# Shaping a minibinder around a lysine of BstA

One lysine stood out at the binding site on BstA, a bacillithiol transferase from the Bacteroidota/Chlorobiota group. The starting design, a minibinder of 65 residues, met it from two sides, with aromatic rings against the residue and hydrogen bonds to both its backbone and the rest of it. All structures and outcomes described here were computed from models of the complex, and none was measured.

Target sequence: MDNLEEKKYPIGKFQHPEKISDEEIVDHIKILKNFPKKLKHLVENLTDEQLDTPYRKGGWKIRQLIHHLADSHMNSFIRFKLALTEENPSIKTFDEKQWAELQDSFSMDIDSSLKILDGLHKRWVYELKCLTNKEFDHTFYHPEKKINISLKENLALYSWHCNHHLAHIKNLIKEKNWK

Starting binder sequence: MTLEEILERMTPFERYYYLRYARAGGDPETLRAMLEAVKDGDTARRIYLVNKMPEYFGDDFPFNN

Modelled complex:
Amino acid sequence: MDNLEEKKYPIGKFQHPEKISDEEIVDHIKILKNFPKKLKHLVENLTDEQLDTPYRKGGWKIRQLIHHLADSHMNSFIRFKLALTEENPSIKTFDEKQWAELQDSFSMDIDSSLKILDGLHKRWVYELKCLTNKEFDHTFYHPEKKINISLKENLALYSWHCNHHLAHIKNLIKEKNWK
Amino acid sequence: MTLEEILERMTPFERYYYLRYARAGGDPETLRAMLEAVKDGDTARRIYLVNKMPEYFGDDFPFNN
Repeated sequence: MDNLEEKKYPIGKFQHPEKISDEEIVDHIKILKNFPKKLKHLVENLTDEQLDTPYRKGGWKIRQLIHHLADSHMNSFIRFKLALTEENPSIKTFDEKQWAELQDSFSMDIDSSLKILDGLHKRWVYELKCLTNKEFDHTFYHPEKKINISLKENLALYSWHCNHHLAHIKNLIKEKNWK
Repeated sequence: MTLEEILERMTPFERYYYLRYARAGGDPETLRAMLEAVKDGDTARRIYLVNKMPEYFGDDFPFNN
């Protein structure tokens, strides 16, 4: 029996941590640092037919997922800077489903988003290495969830987000025997 | 200023690698210079010194990459 939940959450749902150690912060930063190269290696030789294959039934095509990574990570990086420069700012949420249906997400070659992720993650990792504990405790307000989210929690979330979507792509490649 | 106070001024990245480097018998002059750079708020010096510490463990983690 096909388990849609396992395909949707191949590494499980994100678990909100209560405490995050220095070691865990460094591990998350390392995941963000290594992510663009891992993604590029995984997808750069895929054909258009392969890129236009959904990662699961009812899911996005790999093409849309790659552009989503660029969009989502750009938004997250901006939220970091807002929380560091303003007092608990309310962030603008975005409708990722509708963004994924825009022409650049649905149809465009992936090279531009791979380049965005490479540059973005270099700047992001540089900033993260420079943050103090006090700065990691800065928050932004998420108006849909109606909660404050610390930068430490948001770092953990995007470390998971990197691995979550890498797993989506890796599992499809393995299932289809694309190597 | 106490060592504890200086460590609290470090970033999590700096503190993690400083402590590991010290415990592994890392270069005493680098360790001392790092504490001075943190005390002085010398960001460029802190970045330079802390980059030596992941390299000691074979971690590909420099600021300039």

That lysine was the target's Lys129. On one side, the binder's Thr11 and the beginning of its second helix lay against it and reached across to the target's Asp22, Ile25, Val26 and Phe136. On the other, the binder's C-terminal tail ran past the target's Ile29, Lys30, Lys33 and Tyr126. Each variant was made from the working design, meaning the best one up to that point, and compared with it.

## The end of the C-terminal tail

Changing the binder's asparagine 65 to glutamate was predicted to be tolerated, with no real gain or loss. The asparagine had only grazed the target's Lys33 and Lys122, and the glutamate made no lasting contact. An acid near lysines can look promising, but a chain end is often too mobile to hold a salt bridge. The starting sequence remained the working design.

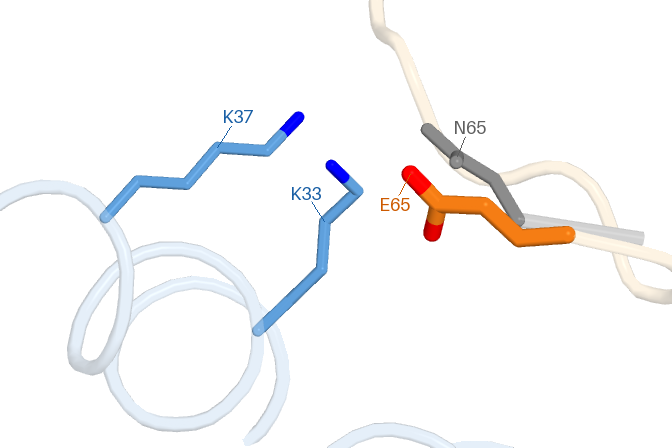
Asparagine 65 to glutamate, with the old side chain in gray, the new one in orange and the target's Lys33 and Lys37 in blue. In every panel, a dashed line is a polar contact in that particular model; the text counts only contacts that most of the models share.

With phenylalanine 63 to tryptophan, the modelled interaction stayed about as strong. The phenylalanine had rested on the target's Tyr126, Lys129 and Cys130. The larger ring kept the first two and traded Cys130 for Lys33 and Val125, while the binder's Asp60 lost its salt bridge to Lys33. There seemed to be room for either aromatic residue, with the changes roughly cancelling, and phenylalanine was retained.

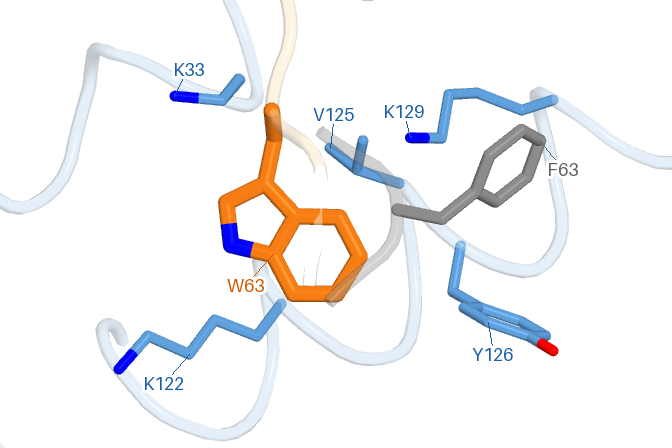
Phenylalanine 63 to tryptophan, with the old binder laid onto the new pose, beside the target's Lys33, Lys122, Val125, Tyr126 and Lys129.

## The second helix and its surroundings

A variant combining leucine 19 to arginine and proline 54 to valine was predicted to strengthen binding. Neither position, in the binder's second and fourth helices respectively, held a steady contact with the target before or after. Elsewhere, the binder's Phe61 gained packing against the target's Val26, and its Asp59 lost a salt bridge to the target's Lys30.

A small adjustment in how the binder folded or sat could have been responsible, but the contacts did not establish a cause, and neither replacement was tested alone. Both entered the working design.

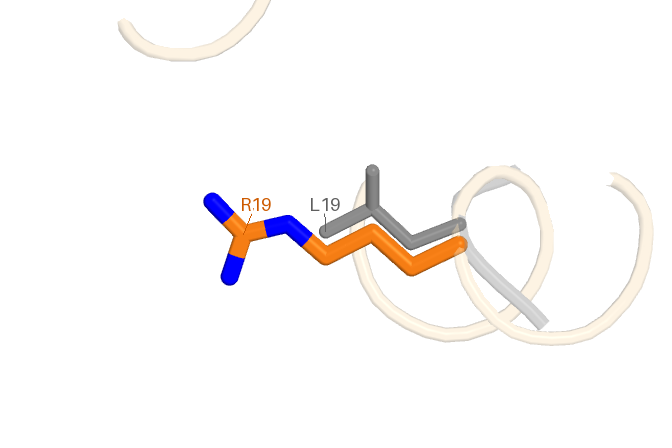
Leucine 19 to arginine, with no target residue close enough to be drawn.

Arginine 15 to proline was predicted to be severely damaging. The arginine had formed a salt bridge with the target's Asp22 and a hydrogen bond with Asn133, whereas the variant could not be placed reliably on the target. Proline can supply neither interaction, and within a helix it also lacks the amide hydrogen needed for regular backbone bonding. Lost contacts, a distorted helix or both could explain the result. Arginine stayed.

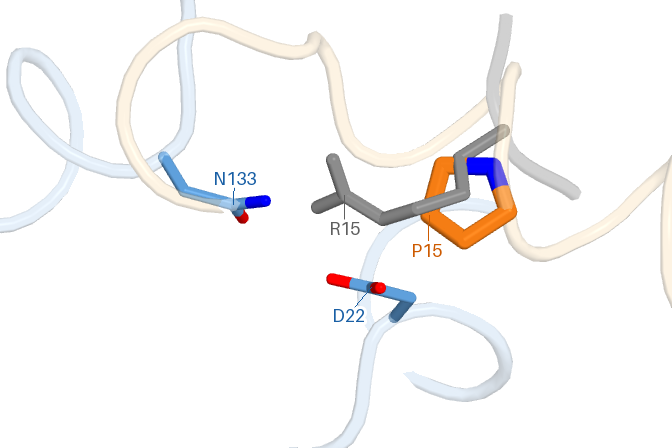
Arginine 15 to proline, shown with the target's Asp22 and Asn133.

The modelled interaction got stronger with proline 12 to valine. At the start of the second helix, the proline had packed against the target's Asp22, Ile25, Thr132 and Phe136. Valine kept these contacts except for Thr132, added Asn133, and formed a backbone-to-backbone hydrogen bond with the target's Leu131.

Unlike proline, valine has a backbone NH to donate. It probably gained that bond while still offering a compact, nonpolar side chain to Ile25 and Phe136. Val12 was carried forward.

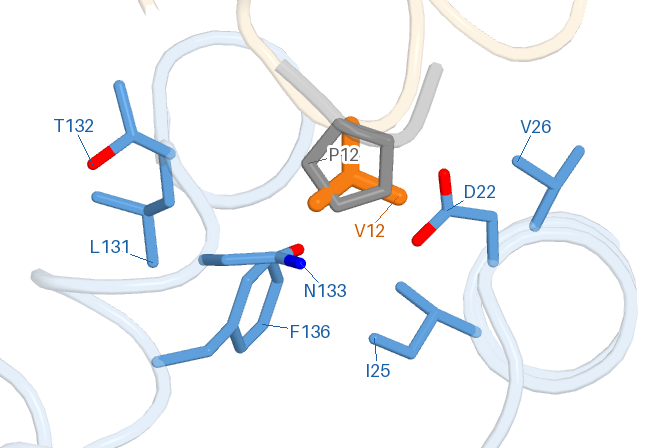
Proline 12 to valine, among the target's Asp22, Ile25, Val26, Leu131, Thr132, Asn133 and Phe136.

Methionine 10 to leucine together with valine 12 to glutamine gave what was expected to be a much weaker binder. Position 10 only brushed the target's Thr132 in either form. Gln12 preserved the valine's packing partners and backbone bond and even added a hydrogen bond to the target's Asp22, which the binder's Tyr16 now also touched. In the tail, however, the binder's Asp60 lost both its backbone hydrogen bond and its salt bridge to the target's Lys33.

A longer, polar side chain may have suited the surface of Ile25 and Phe136 poorly, although the replacement at position 10 could also have contributed. An added hydrogen bond was no guarantee of a better prediction, and the pair was dropped.

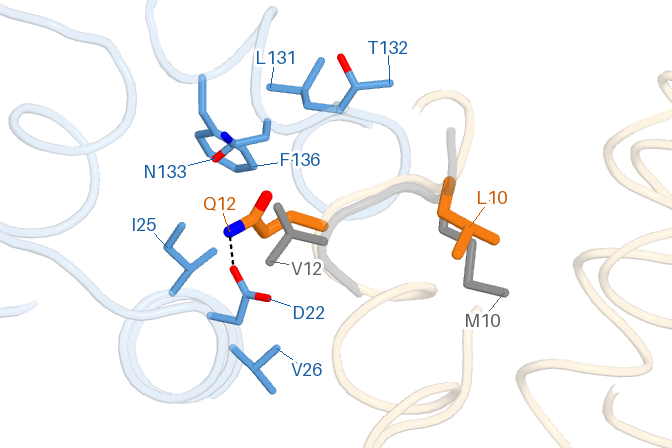
Valine 12 to glutamine and methionine 10 to leucine, with the target's Asp22, Ile25, Val26, Leu131, Thr132, Asn133 and Phe136.

Phenylalanine 13 to glutamine was predicted to weaken binding sharply. The ring had lain against the target's Lys129, and without it the modelling found no dependable arrangement of the complex. Lysine has a long hydrocarbon stem beneath its charged tip, which an aromatic face covers well. A flexible, polar glutamine was probably a poor substitute for that surface, so the working design kept Phe13.

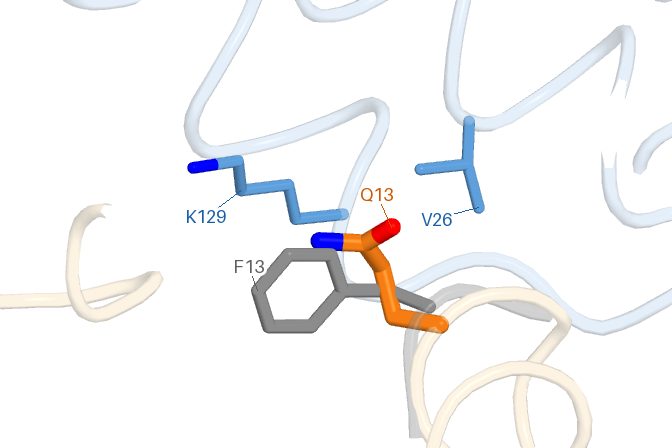
Phenylalanine 13 to glutamine, near the target's Val26 and Lys129.

## The fourth helix and the edges of the site

Threonine 43 to proline was about level with the working design by the score. Neither residue made a sustained contact from this position in the binder's fourth helix. Proline was evidently accommodated here, away from the target, but it offered no advantage and was not adopted.

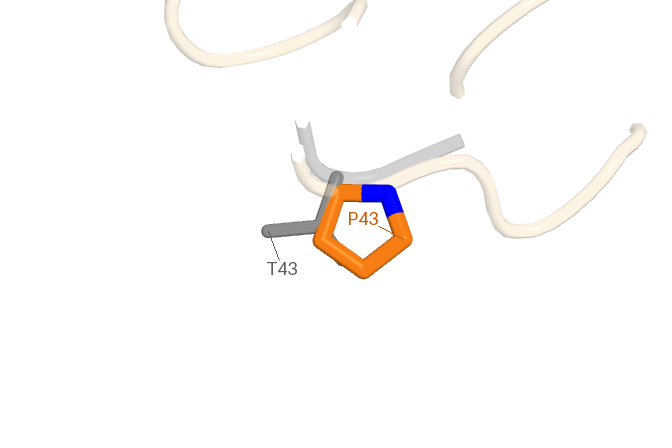
Threonine 43 to proline, where no target residue lies near enough to be shown.

Asparagine 64 to valine left predicted binding essentially unchanged. Both side chains merely skimmed the target's Tyr126, so the more hydrophobic one presumably had little surface to bury. A salt bridge appeared elsewhere, between the binder's Arg19 and the target's Asp22, without a clear benefit overall. Asn64 was kept.

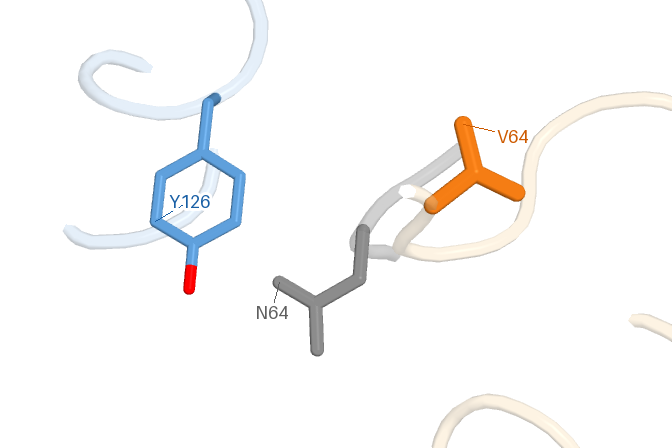
Asparagine 64 to valine, next to the target's Tyr126.

The pairing of valine 12 to aspartate with phenylalanine 63 to isoleucine was far inferior by the score. Val12 had sat against the target's Ile25 and Phe136, close to Asp22, and Phe63 had covered the target's Tyr126, Lys129 and Cys130. The variant yielded no trustworthy pose in which to inspect new contacts.

Aspartate would put a negative charge beside another acid and against nonpolar residues, while isoleucine would remove a flat ring from the tail. Either could have been costly, and their effects could not be separated. Neither was carried forward.

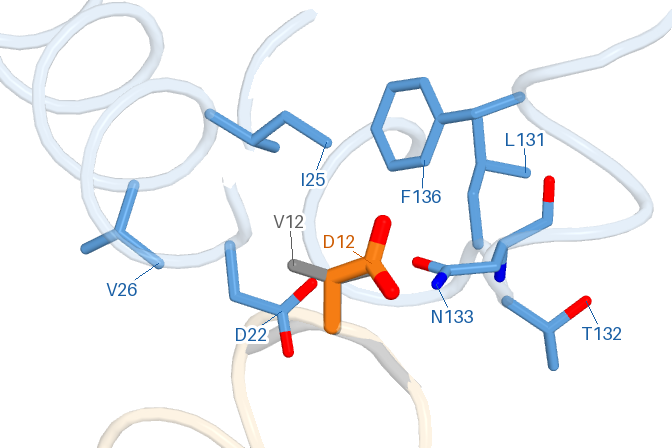
Valine 12 to aspartate, with the variant laid onto the earlier design's pose, among the target's Asp22, Ile25, Val26, Leu131, Thr132, Asn133 and Phe136.

## Around the target's Lys129

Proline 62 to serine was predicted to be advantageous. Both residues made the same backbone hydrogen bond to the target's Lys129, so the contacts alone did not explain the gain. Proline restricts the backbone, and removing its ring may have let the tail settle more comfortably between Phe61 and Phe63. Ser62 joined the working design.

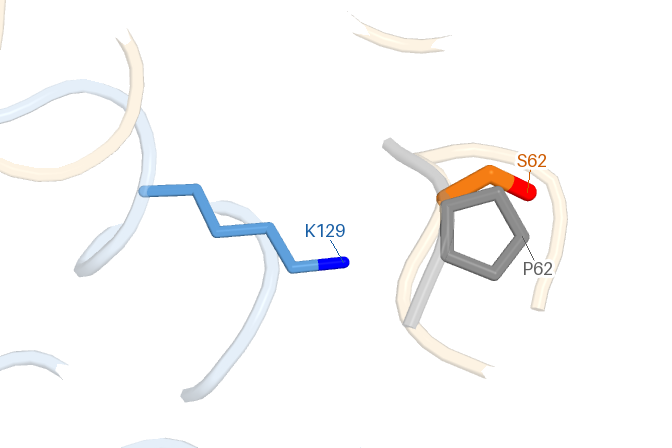
Proline 62 to serine, beside the target's Lys129.

When threonine 11 to serine was combined with phenylalanine 13 to glutamine, the modelled interaction got much weaker. Ser11 kept the threonine's hydrogen bond to the backbone of the target's Lys129 and its packing on Cys130, but no longer touched Leu131. Gln13 still lay against Lys129, and the binder's Arg15 lost its hydrogen bond to the target's Asn133.

Glutamine at position 13 had already fared very badly alone in an earlier working design, making it the likelier cause. Any cost of losing the threonine's methyl group remained unresolved. Both replacements were set aside.

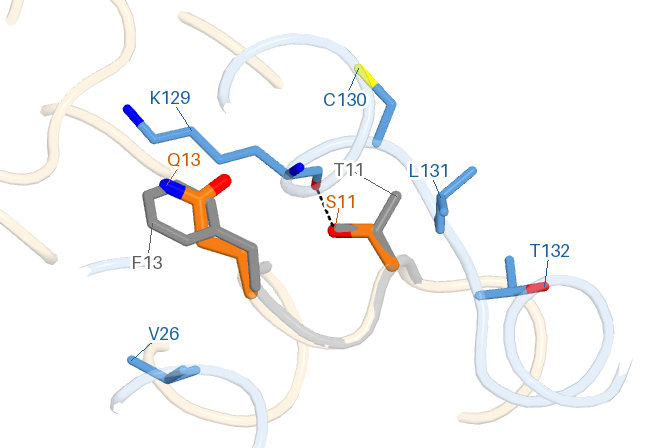
Threonine 11 to serine and phenylalanine 13 to glutamine, with the target's Val26, Lys129, Cys130, Leu131 and Thr132.

Serine 62 to alanine was predicted to be neutral. The backbone hydrogen bond to the target's Lys129 persisted without the hydroxyl group. This suggested that the earlier gain at this position came from removing proline more than from any particular property of serine, which stayed in the working design.

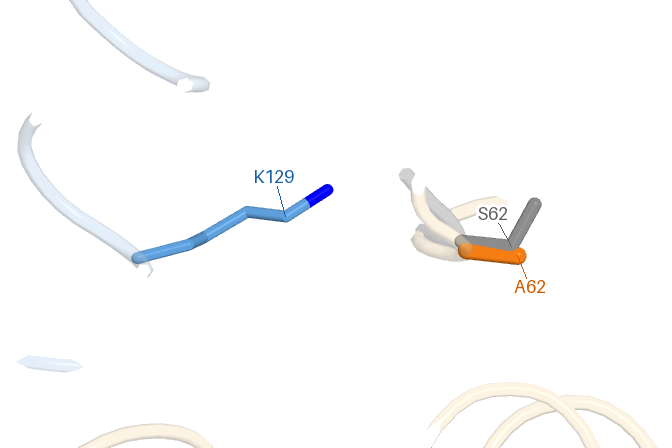
Serine 62 to alanine, shown with the target's Lys129.

## Along the helix bearing the target's Val26 and Lys33

Aspartate 60 to leucine produced a variant expected to bind about equally well. Leucine gave up the salt bridge to the target's Lys33 but preserved the backbone hydrogen bond to it. Exposed salt bridges compete with water and often contribute little, which would fit both this result and the tolerated loss of the same bridge in the Trp63 variant. Asp60 was retained.

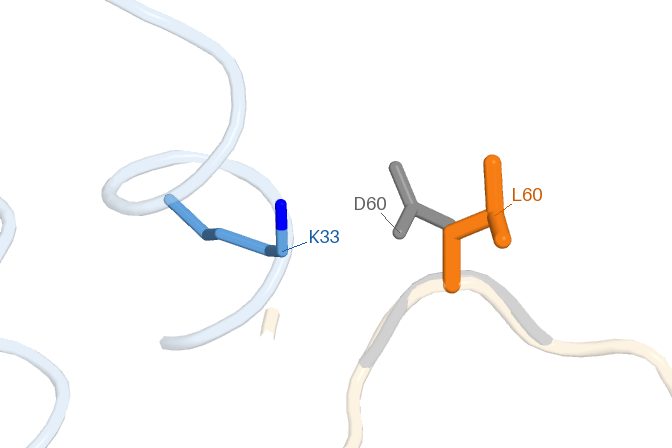
Aspartate 60 to leucine, next to the target's Lys33.

Tyrosine 16 to phenylalanine was likewise predicted to be tolerated. Either ring packed against the target's Glu23 and Val26, implying that the tyrosine's hydroxyl added little. The working design kept Tyr16.

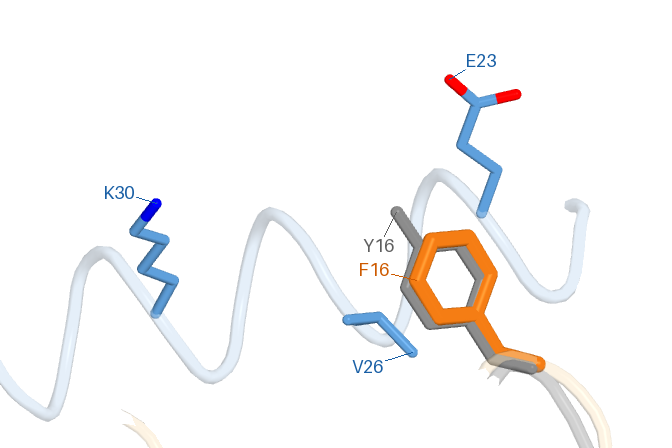
Tyrosine 16 to phenylalanine, with the target's Glu23, Val26 and Lys30.

## The whole interface

The best design overall carried four replacements: proline 12 to valine, leucine 19 to arginine, proline 54 to valine and proline 62 to serine. It was predicted to bind far more strongly than the starting design, and its interface was modelled with confidence.

Final binder sequence: MTLEEILERMTVFERYYYRRYARAGGDPETLRAMLEAVKDGDTARRIYLVNKMVEYFGDDFSFNN

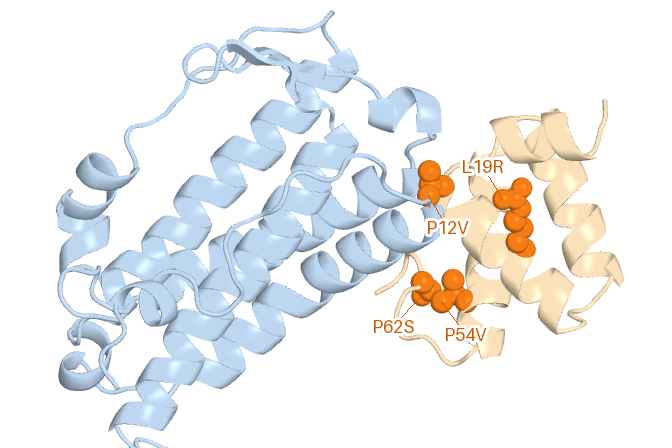
The whole final complex, with the target in pale blue, the binder in pale orange and the side chains that differ from the start as orange spheres.

The predictions favored a binder that surrounded the target's Lys129 with aromatic rings and hydrogen bonds from the main chain. Position 13 did far better with phenylalanine than with glutamine, and position 63 accepted phenylalanine or tryptophan. Phe61, spanning the target's Val26, Ile29, Lys30, Lys33 and Lys129, was never varied, and Thr11 was never varied alone. Position 62 favored a small residue, serine or alanine, over proline.

Across the site, the models favored a compact, nonpolar valine at position 12, with its backbone free to bond to the target's Leu131. They also supported keeping Arg15 opposite the target's Asp22 and Asn133, while either tyrosine or phenylalanine served at position 16. The acid at position 60 appeared dispensable, and the replacements at 64 and 65 offered nothing. Arg19 and Val54 helped as a pair, for reasons that remained unclear.

The predictions argued against proline at position 15 and glutamine at position 13. Less directly, since those variants each carried a second replacement, they also discouraged a polar or acidic side chain at position 12.